# Fitting a helical minibinder to a Brassica DUF4371 protein

The chemical problem at this site is one of mixed character. The target, a DUF4371 domain-containing protein from Brassica, presents helices in which leucines and aromatic rings lie alongside arginines and lysines. A binder has to cover the oily parts without stranding the charges away from water.

Target sequence: MSVLFIVFKEVKKKNALLGRSFKTNKFKALLNLALSRLSILKNQRQVRCSQAISDVTDLLNLGHHENAYHRVDHVIKDQNTLDVLFFIHGYFTLLLDRVHLLEHNTTHLLRYLTIFKRGI

The starting design is a 93-residue minibinder: DEEEELKKDIEIFEKRADYVDPQIKILIYLAILALALAIGDDEKFEETYEKAKDFVEEVKEEVEEEEEDDEDDEGLIETAEDFLEVLEEMYED

The predicted pose of the binder on its target:
Amino acid sequence: MSVLFIVFKEVKKKNALLGRSFKTNKFKALLNLALSRLSILKNQRQVRCSQAISDVTDLLNLGHHENAYHRVDHVIKDQNTLDVLFFIHGYFTLLLDRVHLLEHNTTHLLRYLTIFKRGI
Amino acid sequence: DEEEELKKDIEIFEKRADYVDPQIKILIYLAILALALAIGDDEKFEETYEKAKDFVEEVKEEVEEEEEDDEDDEGLIETAEDFLEVLEEMYED
């Protein structure tokens, strides 16, 4: 029996006294909205990254190597952003699928998050 | 141990927060808060909650100063404010 299970059980007892079970449905709705916003941001960055790659190609063909190097920096930044969005999307998706575990046992949620990180 | 792995994920998010656009940084703060709540790290939650509230307000002021046709930014801010409210309610008790 982990300390996290005991702590989560105490939080759940207080939430039950205050009728907080409906907050789970609000949390689900917020996770869905956040995932929708992530999808929009991911698409925007993918388009920007593709355009930046095209710009680098054009600059190299024109012999403007220093300008091309500056534009490659944009590609790297956009790729780093896409990596962050991938991880956030993964955690929010797991939370959405397992939100009922927050009501019962935090340890199971931790195991799902850890398995997601390791299993791929 | 599962708690230590999630603490490492929080550290990674914190390091990357300074290198991303404001919209992404808001999402990073929300992810950190959700993870801190899940592992019971009260100090991280309280610290990050204050930073997230301050940052969302800062971004909200910037969006209000720009063209009003950018509904995606306004929608993200409203979502973030609601998310912060729900997270804090889950944390308080």
């Amino acid at each position: 029996m982990s300390v996290l299970f005991i702590v989560f059980k105490e939080v759940k007892k207080k939430n039950a006294l205050l009728g907080r079970s409906f907050k789970t449905n609000k949390f689900k709705a917020l996770l869905n909205l956040a995932l929708s916003r992530l999808s929009i941001l991911k698409n925007q960055r993918q388009v920007r990254c593709s355009q930046a790659i095209s710009d680098v190609t054009d600059l190299l063909n024109l012999g403007h190597h220093e300008n091309a190097y500056h534009r490659v920096d944009h590609v790297i930044k956009d790729q780093n952003t896409l990596d962050v969005l991938f991880f956030i999307h993964g955690y929010f998706t797991l939370l959405l699928d397992r939100v009922h575990l927050l009501e019962h046992n935090t340890t199971h949620l931790l195991r799902y998050l850890t398995i997601f990180k390791r299993g791929i | 141990d599962e708690e230590e792995e999630l603490k490492k994920d929080i550290e990674i998010f914190e390091k990357r927060a300074d290198y991303v656009d404001p919209q992404i940084k808001i999402l990073i703060y929300l992810a950190i808060l959700a993870l801190a709540l899940a592992i019971g790290d009260d100090e991280k939650f309280e610290e990050t909650y204050e930073k997230a509230k301050d940052f969302v307000e800062e971004v909200k002021e910037e969006v209000e100063e720009e063209e009003e046709d950018d509904e995606d930014d306004e929608g993200l801010i409203e979502t973030a404010e609601d998310f912060l409210e729900v997270l804090e309610e889950m944390y308080e008790d």

All structures and outcomes here are computed predictions, with no experiment to confirm them. Each trial mutates the baseline, meaning the best design so far, and is compared with it. Mutated positions always belong to the binder.

## Trial 1: p.Ile12Tyr + p.Arg16Asn

In helix 1, Ile12 has no stable contact with the target, while Arg16 rests against target Val84. The pair is a predicted gain and becomes the baseline.

Tyr12 reaches target Val84 and Phe87, and Asn16 keeps the Val84 contact. The binder shifts, taking its Ile24 off target Thr81. The new ring plausibly covers exposed hydrophobic surface, although this trial cannot separate the two mutations.

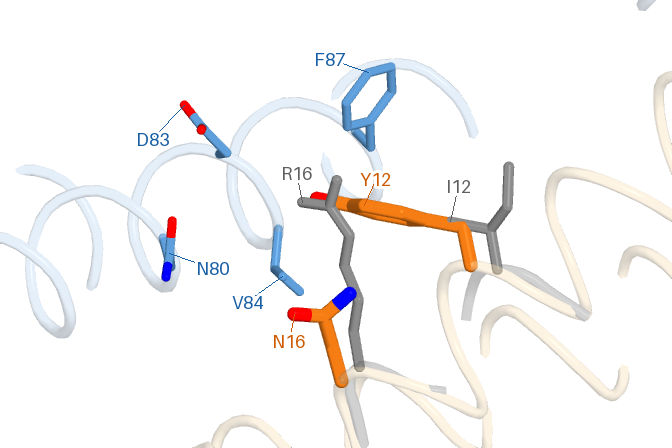
p.Ile12Tyr + p.Arg16Asn near Asn80, Asp83, Val84 and Phe87, with old side chains gray, new ones orange and target residues blue. Each close-up shows one of several predicted models, with close polar atoms joined by dashes; the text goes by what most predictions agree on, which may be fewer bonds.

## Trial 2: p.Ile28Gln + p.Phe83Thr

Ile28 in helix 2 touches target Val84, and Phe83 in helix 4 sits against target Phe27, Leu30 and Leu31. The variant scores far below the baseline and is dropped.

No reliable binding arrangement emerges. Both mutations put polar groups where hydrocarbon met hydrocarbon, so either could be responsible.

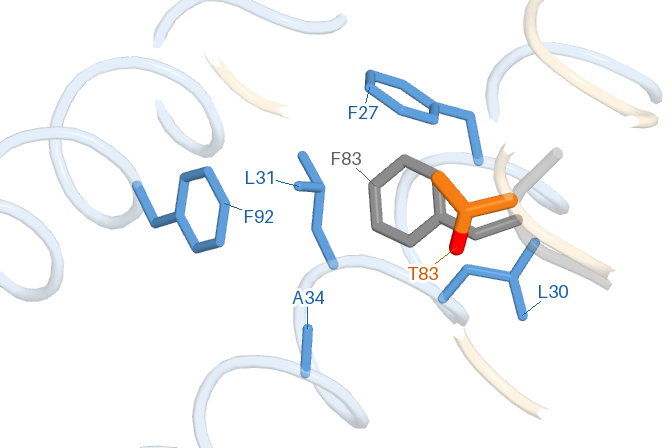
p.Phe83Thr beside target Phe27, Leu30, Leu31 and Ala34.

## Trial 3: p.Asp21Pro + p.Asp72Ala

Loop residue Asp21 forms a salt bridge with target Arg45, while Asp72 in helix 4 grazes target Arg37. Replacing both gives a large predicted loss, so the baseline stands.

Pro21 still touches Arg45 but cannot pair with its charge, and Ala72 remains marginal. Several hydrophobic contacts also rearrange. Losing acids near arginines is a likely cost, and proline may also strain the loop.

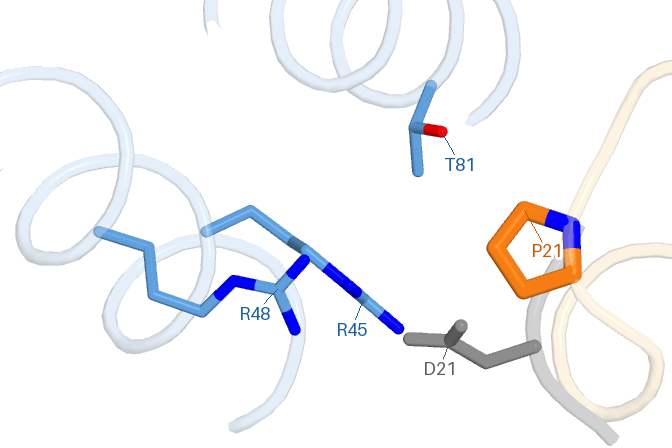
p.Asp21Pro with target Arg45, Arg48 and Thr81.

## Trial 4: p.Glu5Asp + p.Glu85Tyr

Glu5 in helix 1 has no lasting target contact in the baseline, and Glu85 in helix 4 only brushes target Lys26. The mutations are predicted to be harmless but are not kept.

Neither new residue engages the target, which probably explains the indifference, although binder Leu6 picks up target Thr114.

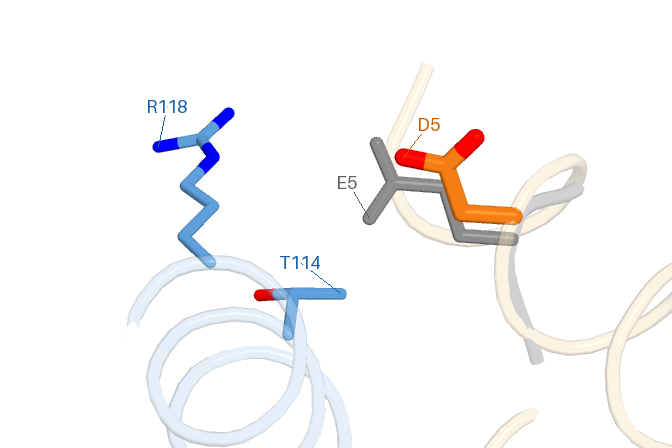
p.Glu5Asp near target Thr114 and Arg118.

## Trial 5: p.Asp21Glu

This lengthens the loop acid that pairs with target Arg45. It ranks about level with the baseline, which stays.

Glu21 bridges to both target Arg45 and Arg48. The binder shifts, gaining contacts elsewhere while its Ala31 leaves target Ile88. Either acid seems adequate, and an extra salt bridge need not bring a net benefit.

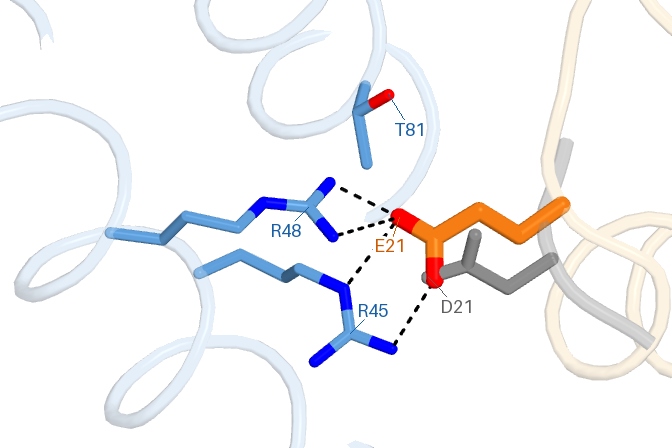
p.Asp21Glu facing target Arg45, Arg48 and Thr81.

## Trial 6: p.Ile24Tyr

Ile24 in helix 2 lies against target Leu85. With tyrosine there, the design is a much poorer predicted binder and is discarded.

The complex cannot be placed with confidence. The likeliest reading is that the ring needs more room than this spot offers.

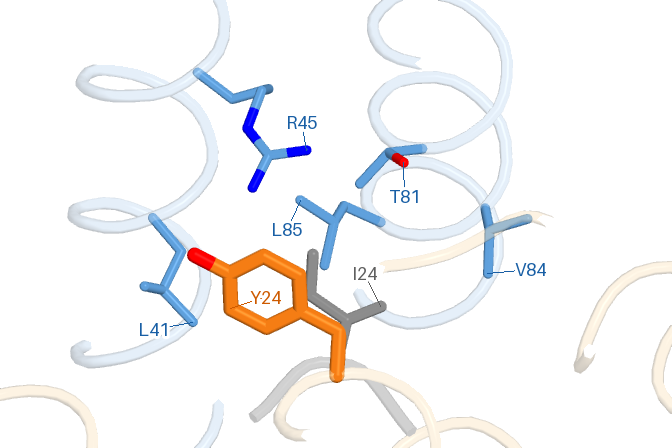
p.Ile24Tyr among target Leu41, Thr81, Val84 and Leu85.

## Trial 7: p.Glu3Thr + p.Glu92Lys

These glutamates sit at opposite ends of the binder, in helices 1 and 4, and neither holds on to the target. The ranking hardly moves, and the baseline is retained.

Thr3 just reaches target Leu110, and Lys92 finds no regular partner. Even a charge reversal appears tolerable away from the interface.

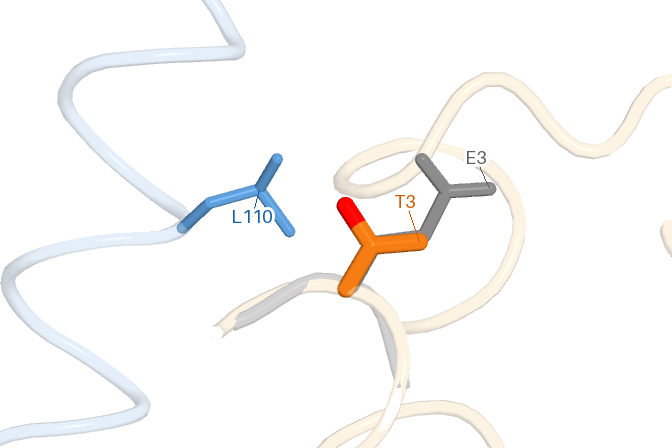
p.Glu3Thr near target Leu110.

## Trial 8: p.Ile24Val

The side chain touching target Leu85 is shortened by one carbon. This design scores above the baseline and replaces it.

Val24 contacts both target Thr81 and Leu85, while binder Thr79 in helix 4 gains target Leu33 and Ala34. A smaller residue may let the helices seat more snugly, which would also fit the tyrosine result.

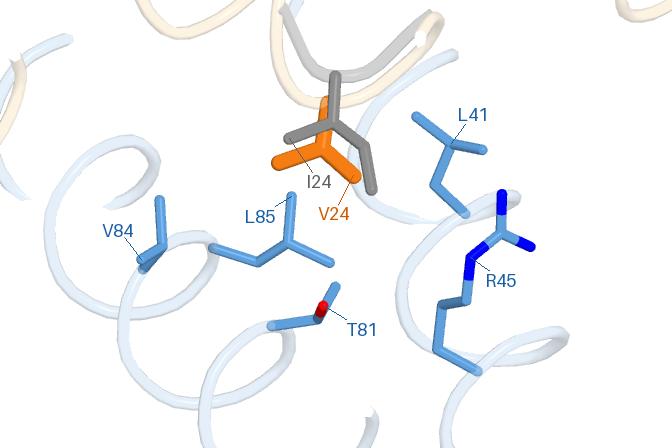
p.Ile24Val among target Leu41, Thr81, Val84 and Leu85.

## Trial 9: p.Ala31Glu + p.Leu76Gly

Ala31 in helix 2 meets target Ile88, and Leu76 in helix 4 leans on target Arg37. Together the mutations are predicted to be very harmful, and both are abandoned.

Glu31 lands against target Tyr91 and Phe92, Gly76 scarcely reaches Arg37, and binder Thr79 and Phe83 lose target Ala34. A charge among aromatic rings could be costly, as could a helix-weakening glycine.

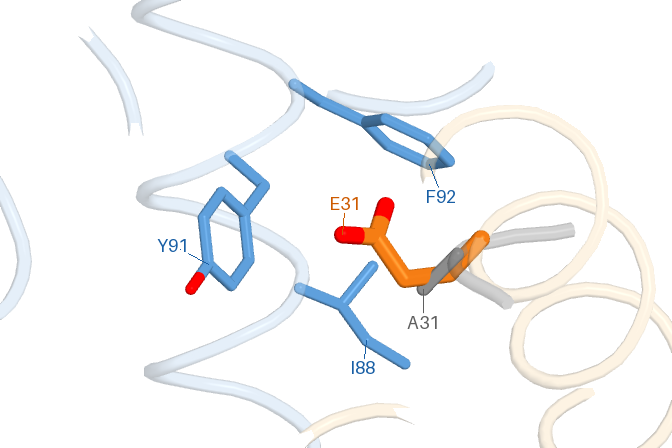
p.Ala31Glu beside target Ile88, Tyr91 and Phe92.

## Trial 10: p.Leu6Met + p.Leu27Ala

Leu6 in helix 1 covers target Leu110 and Leu113, while Leu27 in helix 2 meets target Leu38. The variant ranks far lower and goes no further.

Met6 has no consistent partner, and Ala27 touches target Ile88 instead as the binder moves. Contacts gained elsewhere apparently cannot replace the leucine packing, though which loss matters more is unresolved.

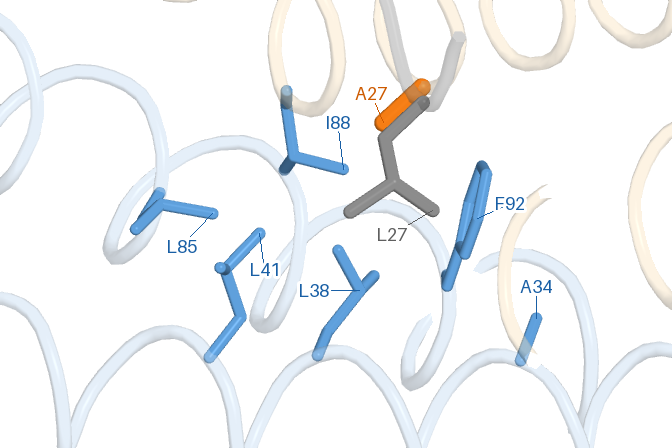
p.Leu27Ala with target Leu38, Leu41, Leu85 and Ile88.

## Trial 11: p.Leu35Ala + p.Leu87Ile

Leu35 in helix 2 rests on target Tyr91, and Leu87 in helix 4 on target Phe27. The result is a predicted loss, leaving the baseline in place.

Ala35 still touches Tyr91 and makes a backbone hydrogen bond to it, but binder Asp9 and Phe13 lose that ring. Ile87 only skims Phe27. Thinner coverage of either aromatic could explain the drop.

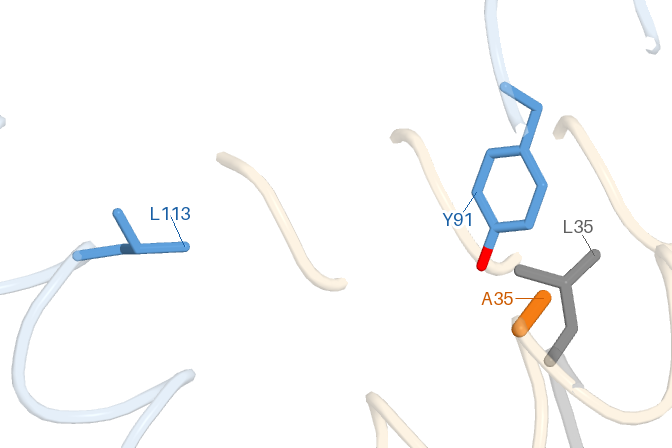
p.Leu35Ala near target Tyr91 and Leu113.

## Trial 12: p.Tyr12Ile + p.Val24Ile

Both positions revert to their starting residues. Tyr12 currently touches target Val84 and Phe87, and Val24 touches target Thr81 and Leu85. The reversion scores far below the baseline and is rejected.

Ile12 falls out of contact. Ile24 keeps both partners, but binder Ala31 loses target Ile88 and binder Phe83 loses target Ala34. This drop is larger than the gain from valine alone, suggesting that Tyr12 contributes too.

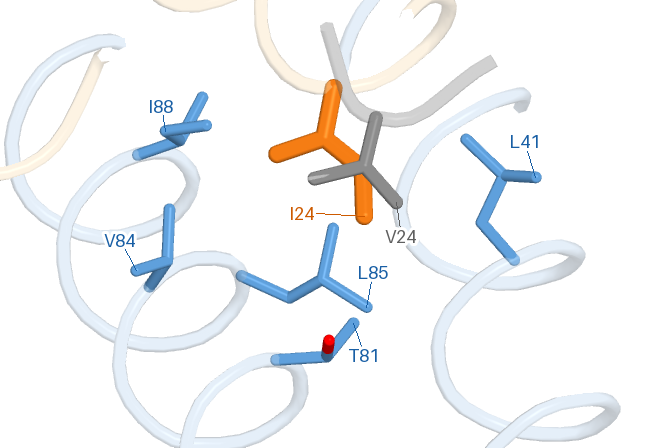
p.Val24Ile among target Leu41, Thr81, Leu85 and Ile88.

## Trial 13: p.Gln23Asn + p.Val24Thr

In helix 2, Gln23 touches target Leu41, while Val24 sits against target Thr81 and Leu85. The pair is predicted to be neutral and is not adopted.

Both new residues keep those partners, though binder Asp21 loses its salt bridge to target Arg48. Threonine closely resembles valine in shape, so size seems to matter more at position 24 than strict hydrophobicity.

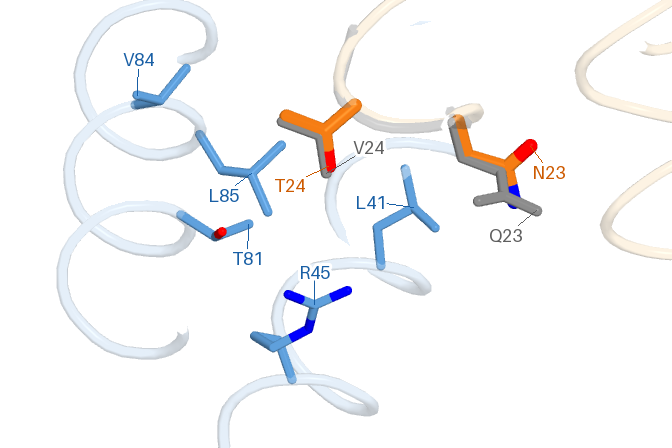
p.Gln23Asn + p.Val24Thr near target Leu41, Arg45, Thr81 and Leu85.

## Trial 14: p.Asp9Glu + p.Phe13Ala

In helix 1, Asp9 hydrogen-bonds to target Tyr91 and forms a salt bridge with target Lys117. Phe13 spans target Phe87, Ile88 and Tyr91. The double mutant is a poorer predicted binder, so it is set aside.

Glu9 only brushes Phe87, and Ala13 makes no stable contact. Polar pairing and hydrophobic cover disappear together, and either may account for the loss.

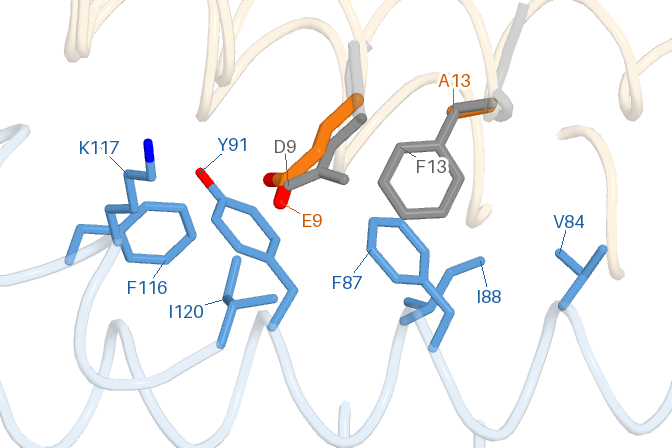
p.Asp9Glu + p.Phe13Ala opposite target Phe87, Ile88, Tyr91 and Lys117.

## Trial 15: p.Phe13Leu

Here only the ring spanning target Phe87, Ile88 and Tyr91 is replaced. The design scores about the same, and the baseline carries on.

Leu13 keeps Phe87 and Ile88, while binder Asp9 trades its Tyr91 hydrogen bond for contact with Phe87. A large aliphatic side chain appears sufficient, and that hydrogen bond looks dispensable.

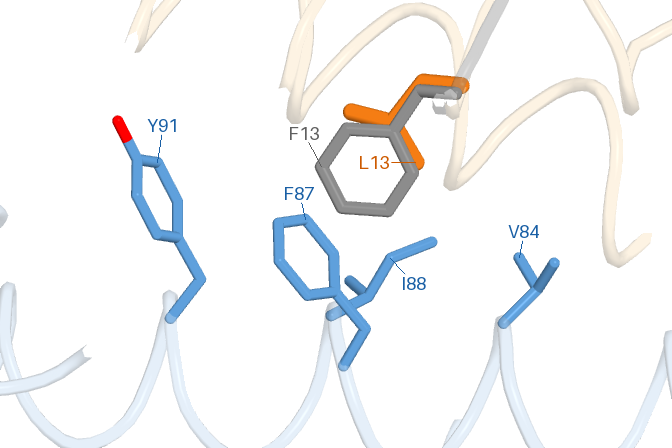
p.Phe13Leu against target Phe87, Ile88 and Tyr91.

## Trial 16: p.Gly75Asp + p.Met90Ile

In helix 4, Gly75 is at the fringe of target Arg37, and Met90 lies on target Phe27. There is no clear predicted change, so neither mutation is kept.

Asp75 forms a salt bridge with Arg37, while Ile90 nearly loses Phe27. The effects may cancel, or both may be small.

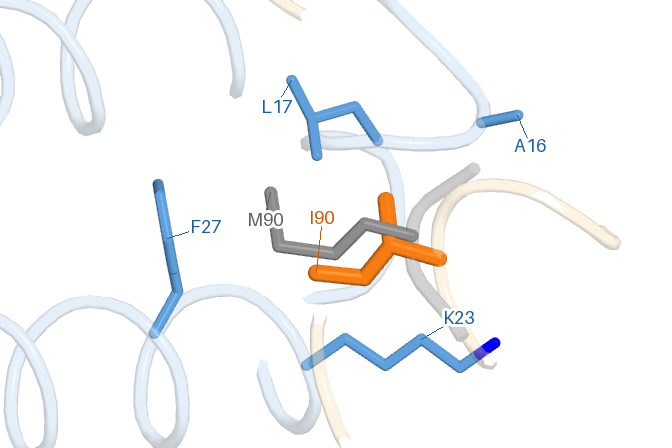
p.Met90Ile near target Lys23 and Phe27, with the old binder overlaid on the new pose.

## Trial 17: p.Asn16Arg + p.Ala31Tyr

Asn16 touches target Val84, and Ala31 touches target Ile88. This combination brings a large predicted loss and is dropped.

Arg16 makes no steady contact. Tyr31 meets target Tyr91 and Phe92, while binder Asp9 and Leu35 lose Tyr91. As with glutamate, a bigger residue at 31 may crowd the interface, but neither substitution is tested alone.

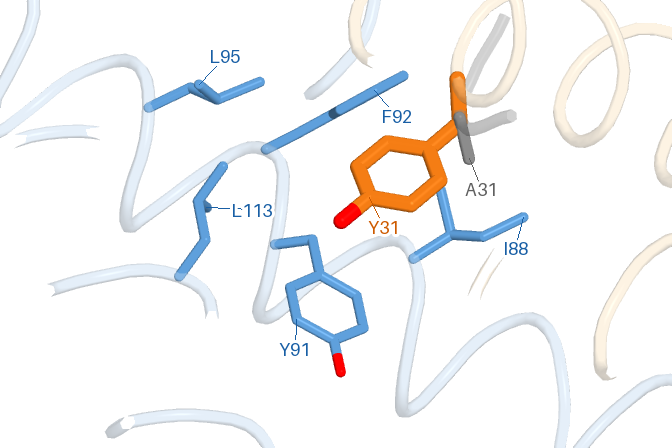
p.Ala31Tyr among target Ile88, Tyr91, Phe92 and Leu95.

## Trial 18: p.Asp72Asn

Asp72 lightly contacts target Arg37, Ile40 and Gln44. Its amide counterpart is predicted to be harmless, without displacing the baseline.

Asn72 settles against Ile40, and binder Asp9 and Phe13 lose target Tyr91. The charge at 72 seems unnecessary, which points toward Pro21 as the likelier problem in trial 3, though alanine may behave differently from asparagine.

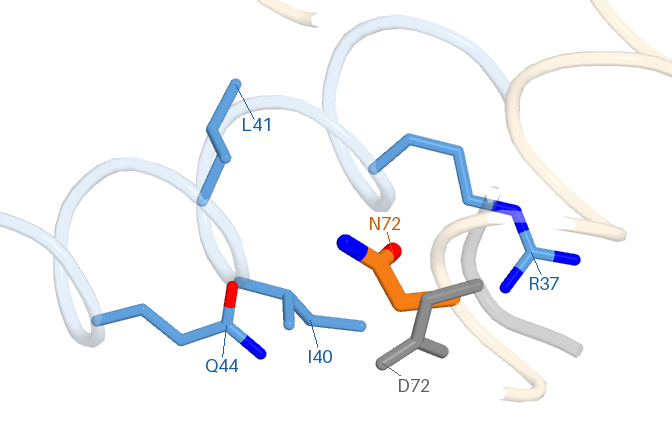
p.Asp72Asn beside target Arg37, Ile40 and Gln44.

## Trial 19: p.Ala38Glu + p.Glu66Ser

Ala38 in helix 2 touches target Leu109, while loop residue Glu66 has no regular target partner. The variant ranks higher and becomes the baseline.

Glu38 hydrogen-bonds to target Tyr91 and forms a salt bridge with target Arg98, while Ser66 stays uninvolved. As the binder shifts, its Gln23 hydrogen-bonds to target Arg45, and its Ala34 gains Tyr91 while its Asp9 and Phe13 lose it. The acid's new partners are the likely explanation, but it is not tested separately.

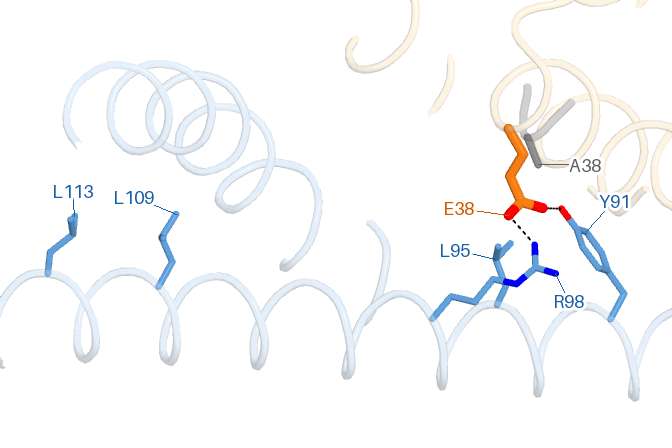
p.Ala38Glu with target Tyr91, Arg98 and Leu109.

## What the predictions favor

The best design comes from trial 19 and carries p.Ile12Tyr + p.Arg16Asn + p.Ile24Val + p.Ala38Glu + p.Glu66Ser. It ranks far above the start, with a confidently modelled interface.

Its sequence: DEEEELKKDIEYFEKNADYVDPQVKILIYLAILALALEIGDDEKFEETYEKAKDFVEEVKEEVEESEEDDEDDEGLIETAEDFLEVLEEMYED

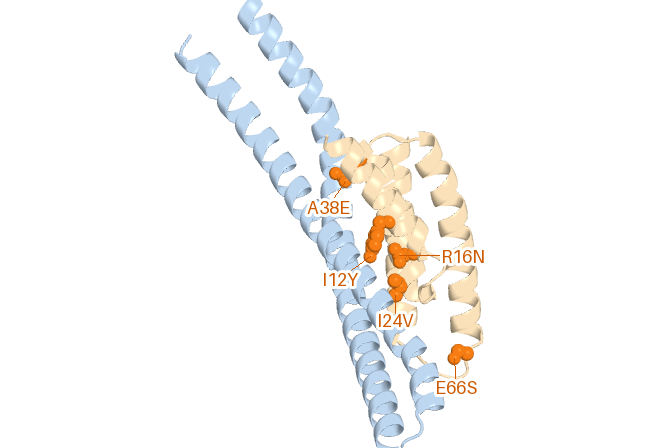
The whole final complex, with the target pale blue, the binder pale orange and side chains that differ from the start as orange spheres.

The predictions favor broad hydrophobic coverage. Binder Tyr12 and a large nonpolar residue at 13, phenylalanine or leucine, cover target Phe87. Binder Leu27, Ile28 and Leu35 meet target Leu38, Val84 and Tyr91, respectively. From helix 4, Phe83, Val86, Leu87 and Met90 surround target Phe27, while Leu76 and Thr79 lie along target Arg37. Much of the support for these residues comes from contacts and paired mutations, so their individual importance is uncertain.

Tight spots appear to want small side chains: valine or threonine at binder position 24, and probably alanine at 31. Acids are favored where they meet target arginines, with aspartate or glutamate at 21 for Arg45 and Arg48, and glutamate at 38 for Arg98.

The predictions argue against bulk at 24, bulk or charge at 31, proline at 21, and shrinking the large hydrophobic contact residues or making them polar. They also give little reason to chase salt bridges for their own sake, or to tune residues that remain out of the target's reach.